The target is a DUF4878 domain-containing protein from a Thermoleophilaceae bacterium.

Target sequence: MRRLSLIAMLLCAALAGCGSTPEDEAEQTVRDWIKAFNARDPKICTELYSEKFIKTTLRSSGKRGQRRCLRQLERFGPKGSTEITLRTIDKTVKTGDIISVSSQIETNGTQGRLTFNLTESDGKWRIDAVG

Starting nanobody, numbered sequentially along the chain: QVQLVESGGSLVQPGGSLRLSCAASGRTYNIKVRGWFRQAPGKEREFVAAINWALSITNYADSAKGRFTLSRDNTKNTVYLQMNSLKPDDTAVYYCAADLGLSPDFEADEYAYWGQGTQVTVSS

Predicted complex (target, then binder):
């Protein structure tokens, strides 16, 4: 009886799929980026940015690249000084292996726009470029 | 892959005004940060002002605050530095810089692309 429950649990998990599309995952990474930015959380550098972002945008790699990423985050001041609010995600488009997420934001009450390009690396959708 | 061209440098009297332009061309769609630096004879290059227009954030050096204003032409890849109340100490070659990151940084080594500079001379 308990082995039938285990098989049902495994089958349910596989069938459930949990409704997570690549687009949903990419949008979640963008929401996580905003949260991490506002918190000055190092995971923006270690988890949310791709290795390509570090190499191409920050022109660095490895431990040096991570230190440079953290230094640039700190340049926005302490937690609470520069804050980004996500107003809406206008559009999420998957083209081949790239997902582009276009968002409207506010920075300390002033309207702006960020577009994120994401690719999958190490099993997660990570940010390659922010523009 | 990104080219920056400064213009507008001139000779001006103390108290005068000048507007510098920095036009960008090439692969510019990822460029959100544009900065201005200056270098006087015998001195190191120093930060003047920088802008991230995607986040609507500006940084000004103390020497520029209240006198200099950054602006941008949204339809062009051009950033302007309006300089008012100019002093002899503002005499320098002014350089435009650009970077792919998001920080409108005061450190010159954070910037990937540089223009050739435009001379500003403030003299009686």

Every structure and binding effect described here is computed, with nothing measured in the lab.

Problem: The first round tries D105S in CDR3 of the starting nanobody, our initial parent. D105 lies against the target's R75 and forms a salt bridge with it. What's the binding verdict?

Solution: Indifferent, with no real change predicted, so the parent stays. Serine only grazes R75, but the binder's E110 trades its salt bridge to the target's R68 for one to R75, which may compensate.

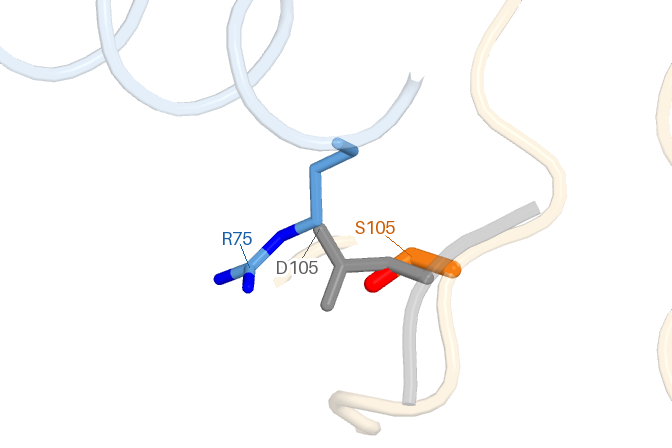
D105S beside the target's R75, with the old side chain gray, the new one orange and target residues blue. The close-ups each come from a single predicted structure, whose polar contacts are dashed; only those that persist from model to model count as bonds in the text.

Problem: This round pairs S103V with Y111G in CDR3. S103 rests on the target's F76, while Y111 just brushes the target's R59. Is the variant worse at binding than the parent?

Solution: Yes, it is predicted to be far worse, and no reliable bound structure emerges. Branched valine might crowd F76, or losing tyrosine might loosen the loop, but the two effects can't be separated.

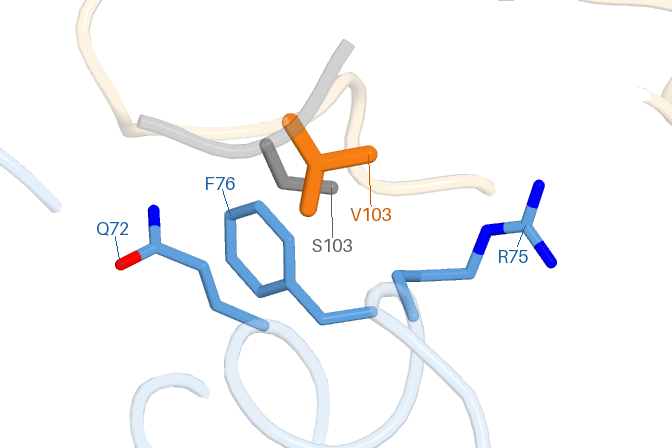
S103V with the target's Q72, R75 and F76.

Problem: S103E replaces the same small serine next to the target's F76 with a long acidic side chain. How does it look for binding?

Solution: Poor; predicted binding deteriorates. Glutamate contacts R75 and F76 but forms no salt bridge, and the binder's P104 loses its hold on F76. The longer side chain probably disturbs the loop's fit.

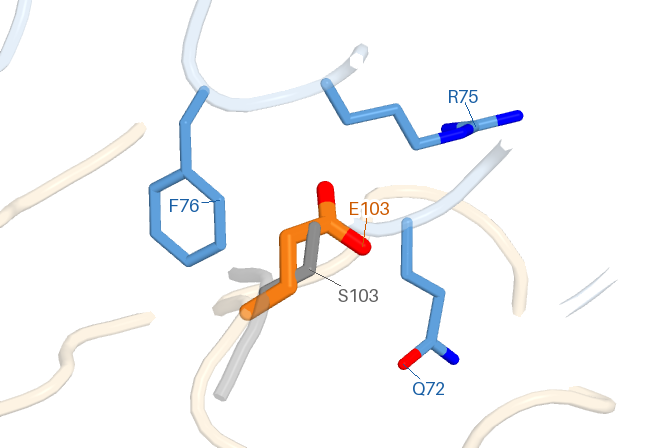
S103E with the target's Q72, R75 and F76.

Problem: The CDR3 glycine G101 makes only faint contact with the target's T57 and Q72. Does G101D disrupt association?

Solution: Yes, severely in the prediction, which finds no convincing complex. There may be no room for a charged side chain here, or the loop may need a backbone shape that glycine adopts easily.

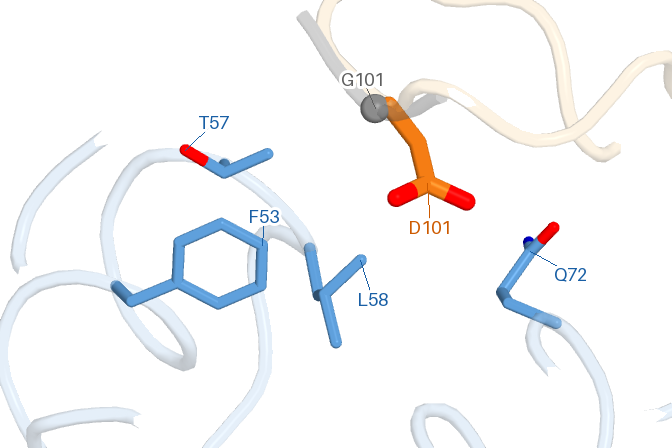
G101D with the target's F53, T57, L58 and Q72.

Problem: D105N removes the charge from the binder's salt bridge with the target's R75 while keeping a similar shape. What's the verdict?

Solution: Indifferent; computed binding is about the same, and the parent stands. Asparagine lies against R75 and hydrogen-bonds to it. The binder's E110 again switches from R68 to R75, and its I57 picks up the target's T82. The charge at 105 appears dispensable.

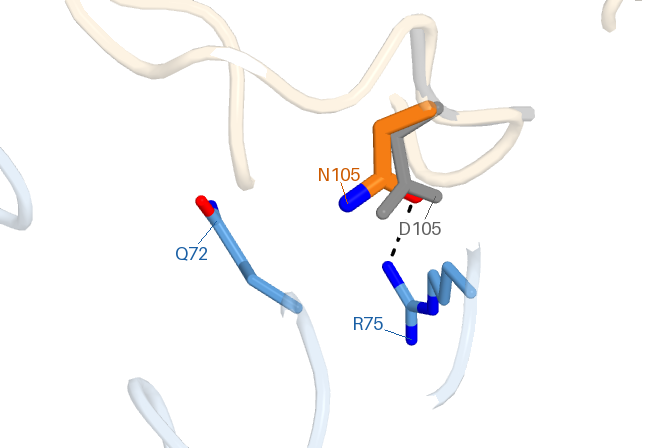
D105N with the target's Q72 and R75.

Problem: In CDR2, L55 nestles among the target's F76, I84 and L114, and its backbone hydrogen-bonds to T107. Is the L55A variant a worse binder than the parent?

Solution: Yes, far worse by prediction, with no dependable binding arrangement. Alanine is probably too short to fill this hydrophobic pocket.

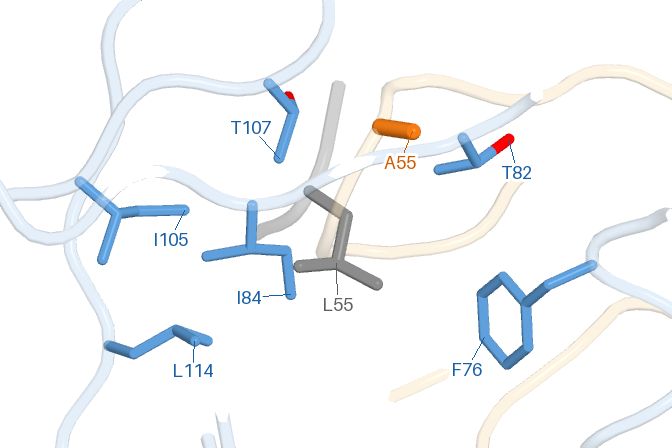
L55A with the target's F76, T82, I84, I105, T107 and L114.

Problem: L55F and L100Y turn two binder leucines into aromatics. L55 occupies the target's F76, I84 and L114 pocket, and L100 in CDR3 leans on the target's T57. How does the pair look?

Solution: Poor; modelled binding weakens. F55 keeps leucine's contacts and adds the target's W33, while Y100 stays on T57. However, the binder's L102 loses W33, so the ring may simply displace a useful neighbor. Neither mutation is tested alone.

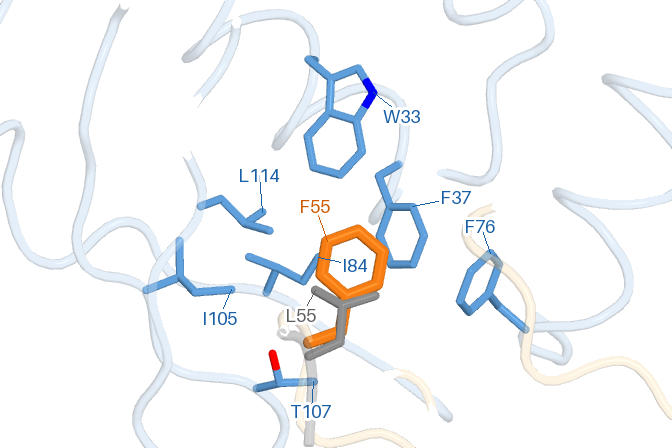
L55F with the target's W33, F37, F76, I84, I105, T107 and L114.

Problem: Next come S103G and E110S in CDR3. S103 touches the target's F76. E110 makes salt bridges to the target's R68 and R71, a hydrogen bond to Q72 and a backbone hydrogen bond to R59. Do these mutations disrupt association?

Solution: Yes, weaker association is predicted. Both new residues only skim the target. The binder's P104 gains contact with Q72 and R75, and its E107 with R75, but I57 slips off F76, L100 off T57 and D105 off R75. Losing glutamate's polar network is a plausible cause, though the glycine could also contribute.

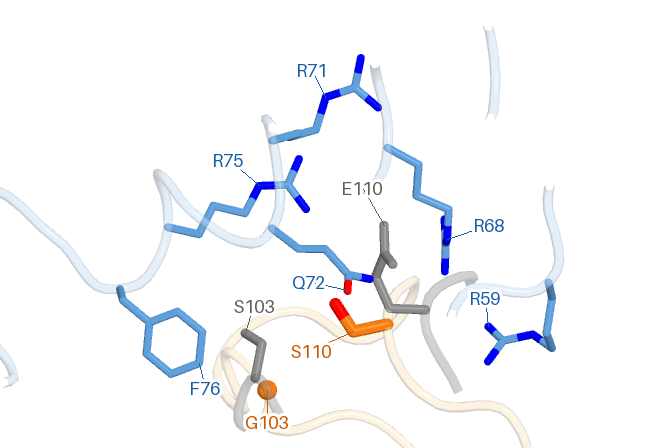
E110S and S103G with the target's R59, R68, R71, Q72, R75 and F76.

Problem: G101H and L102R alter adjacent CDR3 residues. G101 lightly touches the target's T57 and Q72, and L102 sits against its W33, F76 and V130. What's the verdict?

Solution: Strongly unfavorable: predicted binding falls sharply, and the nanobody can't be placed with confidence. Arginine would bring charge into a hydrophobic site, and histidine would add bulk where there was no side chain. Either could be responsible.

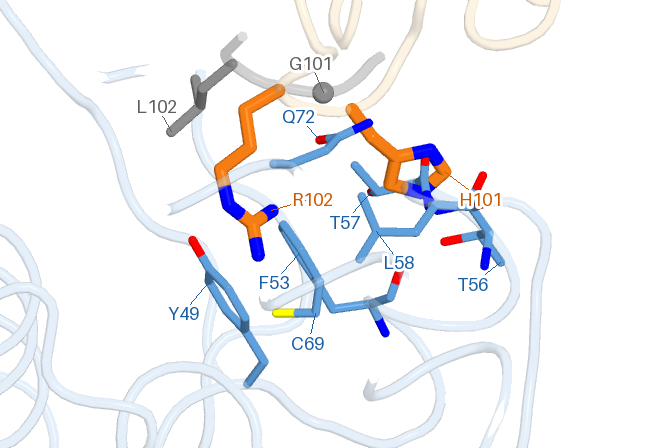
L102R and G101H laid onto the parent's pose, with the target's Y49, F53, T56, T57, L58, C69 and Q72.

Problem: Now G101H is paired with L55Y. The binder's G101 grazes the target's T57 and Q72, while L55 fills the pocket of F76, I84 and L114. Is this variant worse than the parent?

Solution: Yes, much worse in the model, with no trustworthy complex. Tyrosine may bury a hydroxyl in an oily pocket, but every replacement of G101 so far has accompanied a collapse, so L55Y can't be singled out.

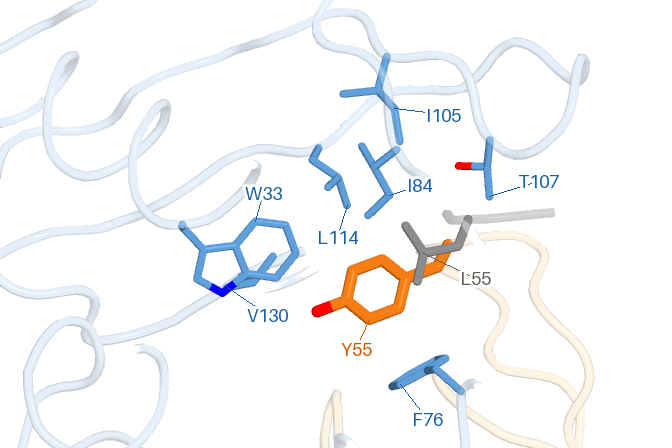
L55Y with the target's W33, F76, I84, I105, T107, L114 and V130.

Problem: L102Y puts an aromatic ring where the binder's leucine meets the target's W33, F76 and V130. How does it look for binding?

Solution: Very poor; predicted binding drops steeply and no clear pose remains. The site seems to suit a compact nonpolar side chain, and tyrosine is likely too large or too polar at its tip.

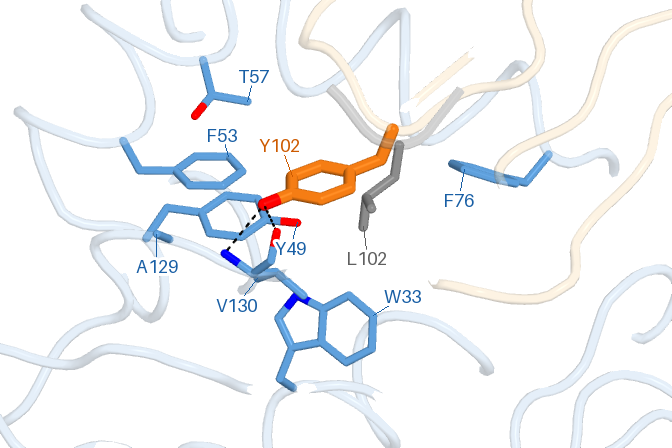
L102Y with the target's W33, Y49, F53, T57, F76, A129 and V130.

Problem: L55S swaps the binder's leucine among the target's F76, I84 and L114 for a small polar residue. Does it disrupt association?

Solution: Yes, the predicted disruption is large, leaving no credible bound model. Like alanine, serine would leave the pocket underfilled, which suggests that the backbone bond to T107 is not enough by itself.

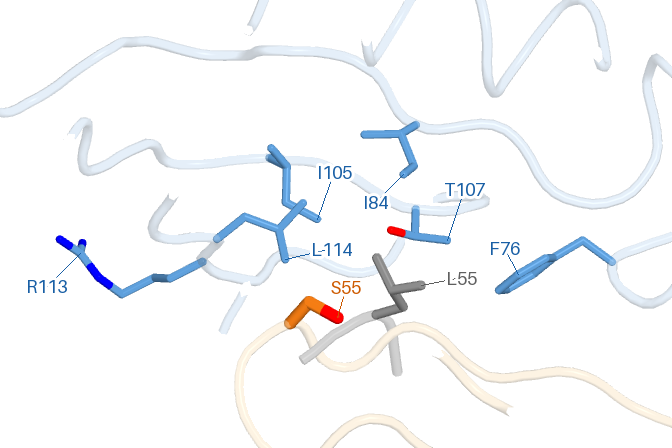
L55S with the target's F76, I84, I105, T107, R113 and L114.

Problem: L100V shortens the CDR3 leucine that leans on the target's T57. What's the verdict?

Solution: Unfavorable, with weaker binding predicted. Valine still meets T57, and the binder's I57 gains the target's T82, but its A112 loses the target's R59. Branching so near the backbone may shift the loop.

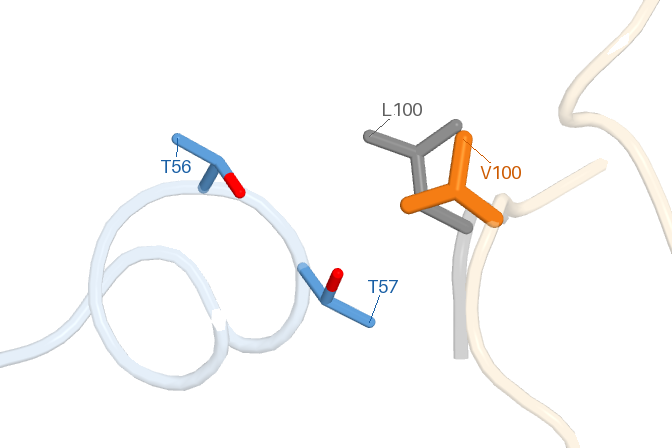
L100V with the target's T56 and T57.

Problem: This round combines S103A with D105S. In the parent, S103 rests on the target's F76 and D105 forms a salt bridge with R75. Is the variant a worse binder?

Solution: No, it is predicted to be better, and it becomes the parent. A103 fits against the target's Q72, R75 and F76, with a backbone hydrogen bond to Q72, while S105 lies against R75 and hydrogen-bonds to it. The binder's I57 gains T82, and its E110 gives up R59, R68 and R71 for a salt bridge to R75.

Because D105S alone was neutral, alanine probably drives the gain, at least alongside S105. A small nonpolar side chain may let the loop settle closer to the target's helix.

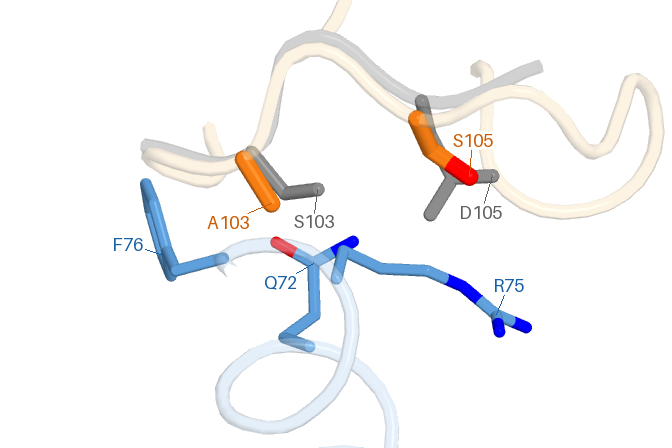
S103A and D105S with the target's Q72, R75 and F76.

Problem: I57V trims a CDR2 isoleucine that touches the target's F76, T82 and T107 in the new parent. How does it look?

Solution: Promising; predicted binding improves, and V57 is carried forward. Valine keeps only F76, while the binder's L102 gains a backbone hydrogen bond to the target's Q72. Less bulk might ease the overall fit, though the contacts don't fully explain the gain.

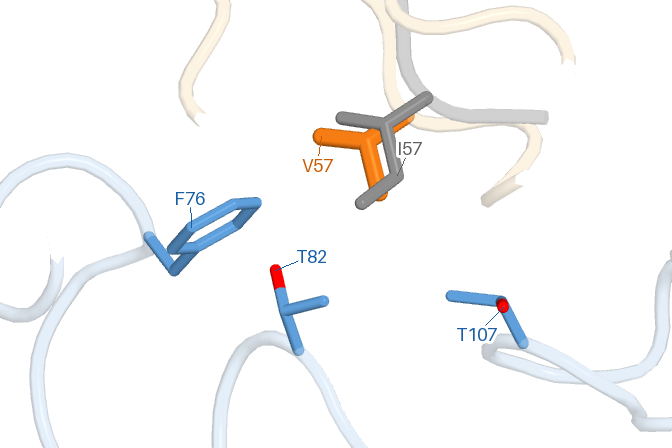
I57V with the target's F76, T82 and T107.

Problem: A54 in CDR2 only just reaches the target's I105, G112, R113 and L114. Does A54W disrupt association?

Solution: Yes, association is predicted to weaken, so the parent stays. Tryptophan does make contact with the target's L114 and G131, which leaves the loss unexplained by contacts alone. Its large, rigid ring may be awkward to accommodate.

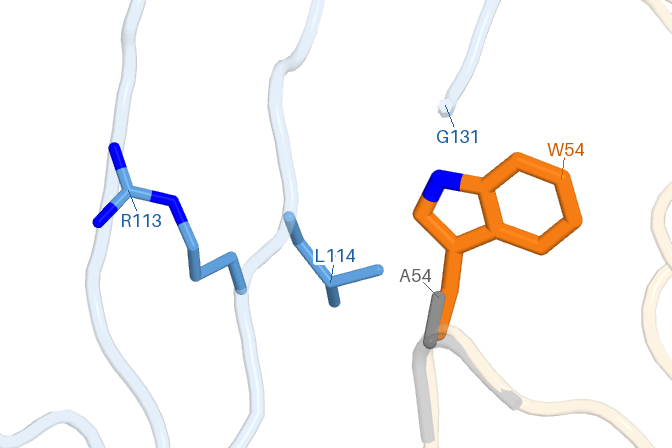
A54W with the target's R113, L114 and G131.

Problem: A54L puts leucine in place of that same alanine, which skims the target's strand around L114. What's the verdict?

Solution: Favorable, with stronger binding predicted, and the mutation is kept. Leucine sits against the target's L114 and G131, although the binder's K32 loses G131 and its L102 loses the backbone bond to Q72. Since tryptophan reaches the same residues, leucine's advantage is probably a size and shape that fill the space without strain.

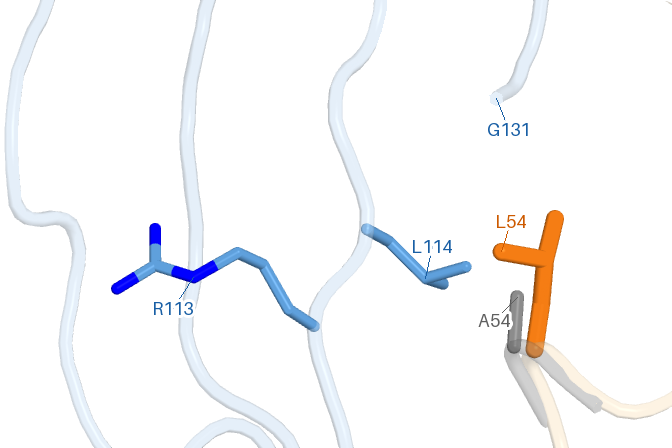
A54L with the target's R113, L114 and G131.

The best design overall carries A54L, I57V, S103A and D105S. It is predicted to bind far better than the starting nanobody, with a confidently modelled interface.

Final sequence: QVQLVESGGSLVQPGGSLRLSCAASGRTYNIKVRGWFRQAPGKEREFVAAINWLLSVTNYADSAKGRFTLSRDNTKNTVYLQMNSLKPDDTAVYYCAADLGLAPSFEADEYAYWGQGTQVTVSS

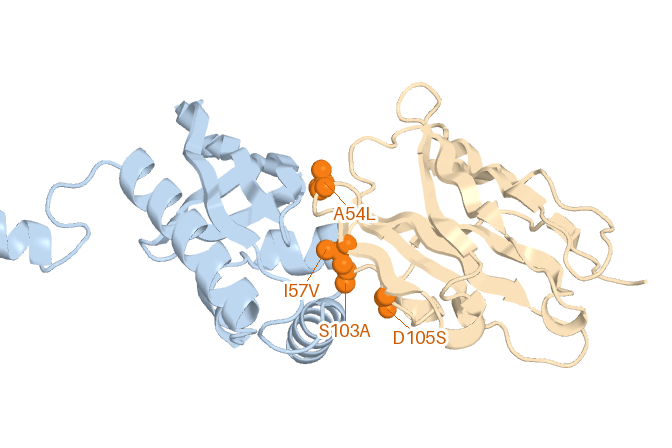
The whole final complex, with the target pale blue, the binder pale orange and side chains that differ from the start as orange spheres.

So what does this target want? The predictions favor well-fitted aliphatic side chains on the hydrophobic surface formed by its W33, F76, I84, L114 and V130. The binder's L55 and L102 appear to be the anchors, supported by leucine at 54 against the target's L114 and G131, and valine at 57 against F76. In CDR3, they favor leucine at 100, glycine at 101 and alanine at 103.

Along the target's arginine-rich helix, the binder's position 105 accepts a neutral polar residue such as serine. E110 looks worth keeping for its bonds to Q72 and R75, and D99 retains a salt bridge to R59, though it was never varied.

The predictions argue against shrinking L55, putting tyrosine at 102 or tryptophan at 54, and introducing acidic side chains at 101 or 103. No variant that adds an aromatic ring improves predicted binding, so a close fit seems to matter more here than extra bulk.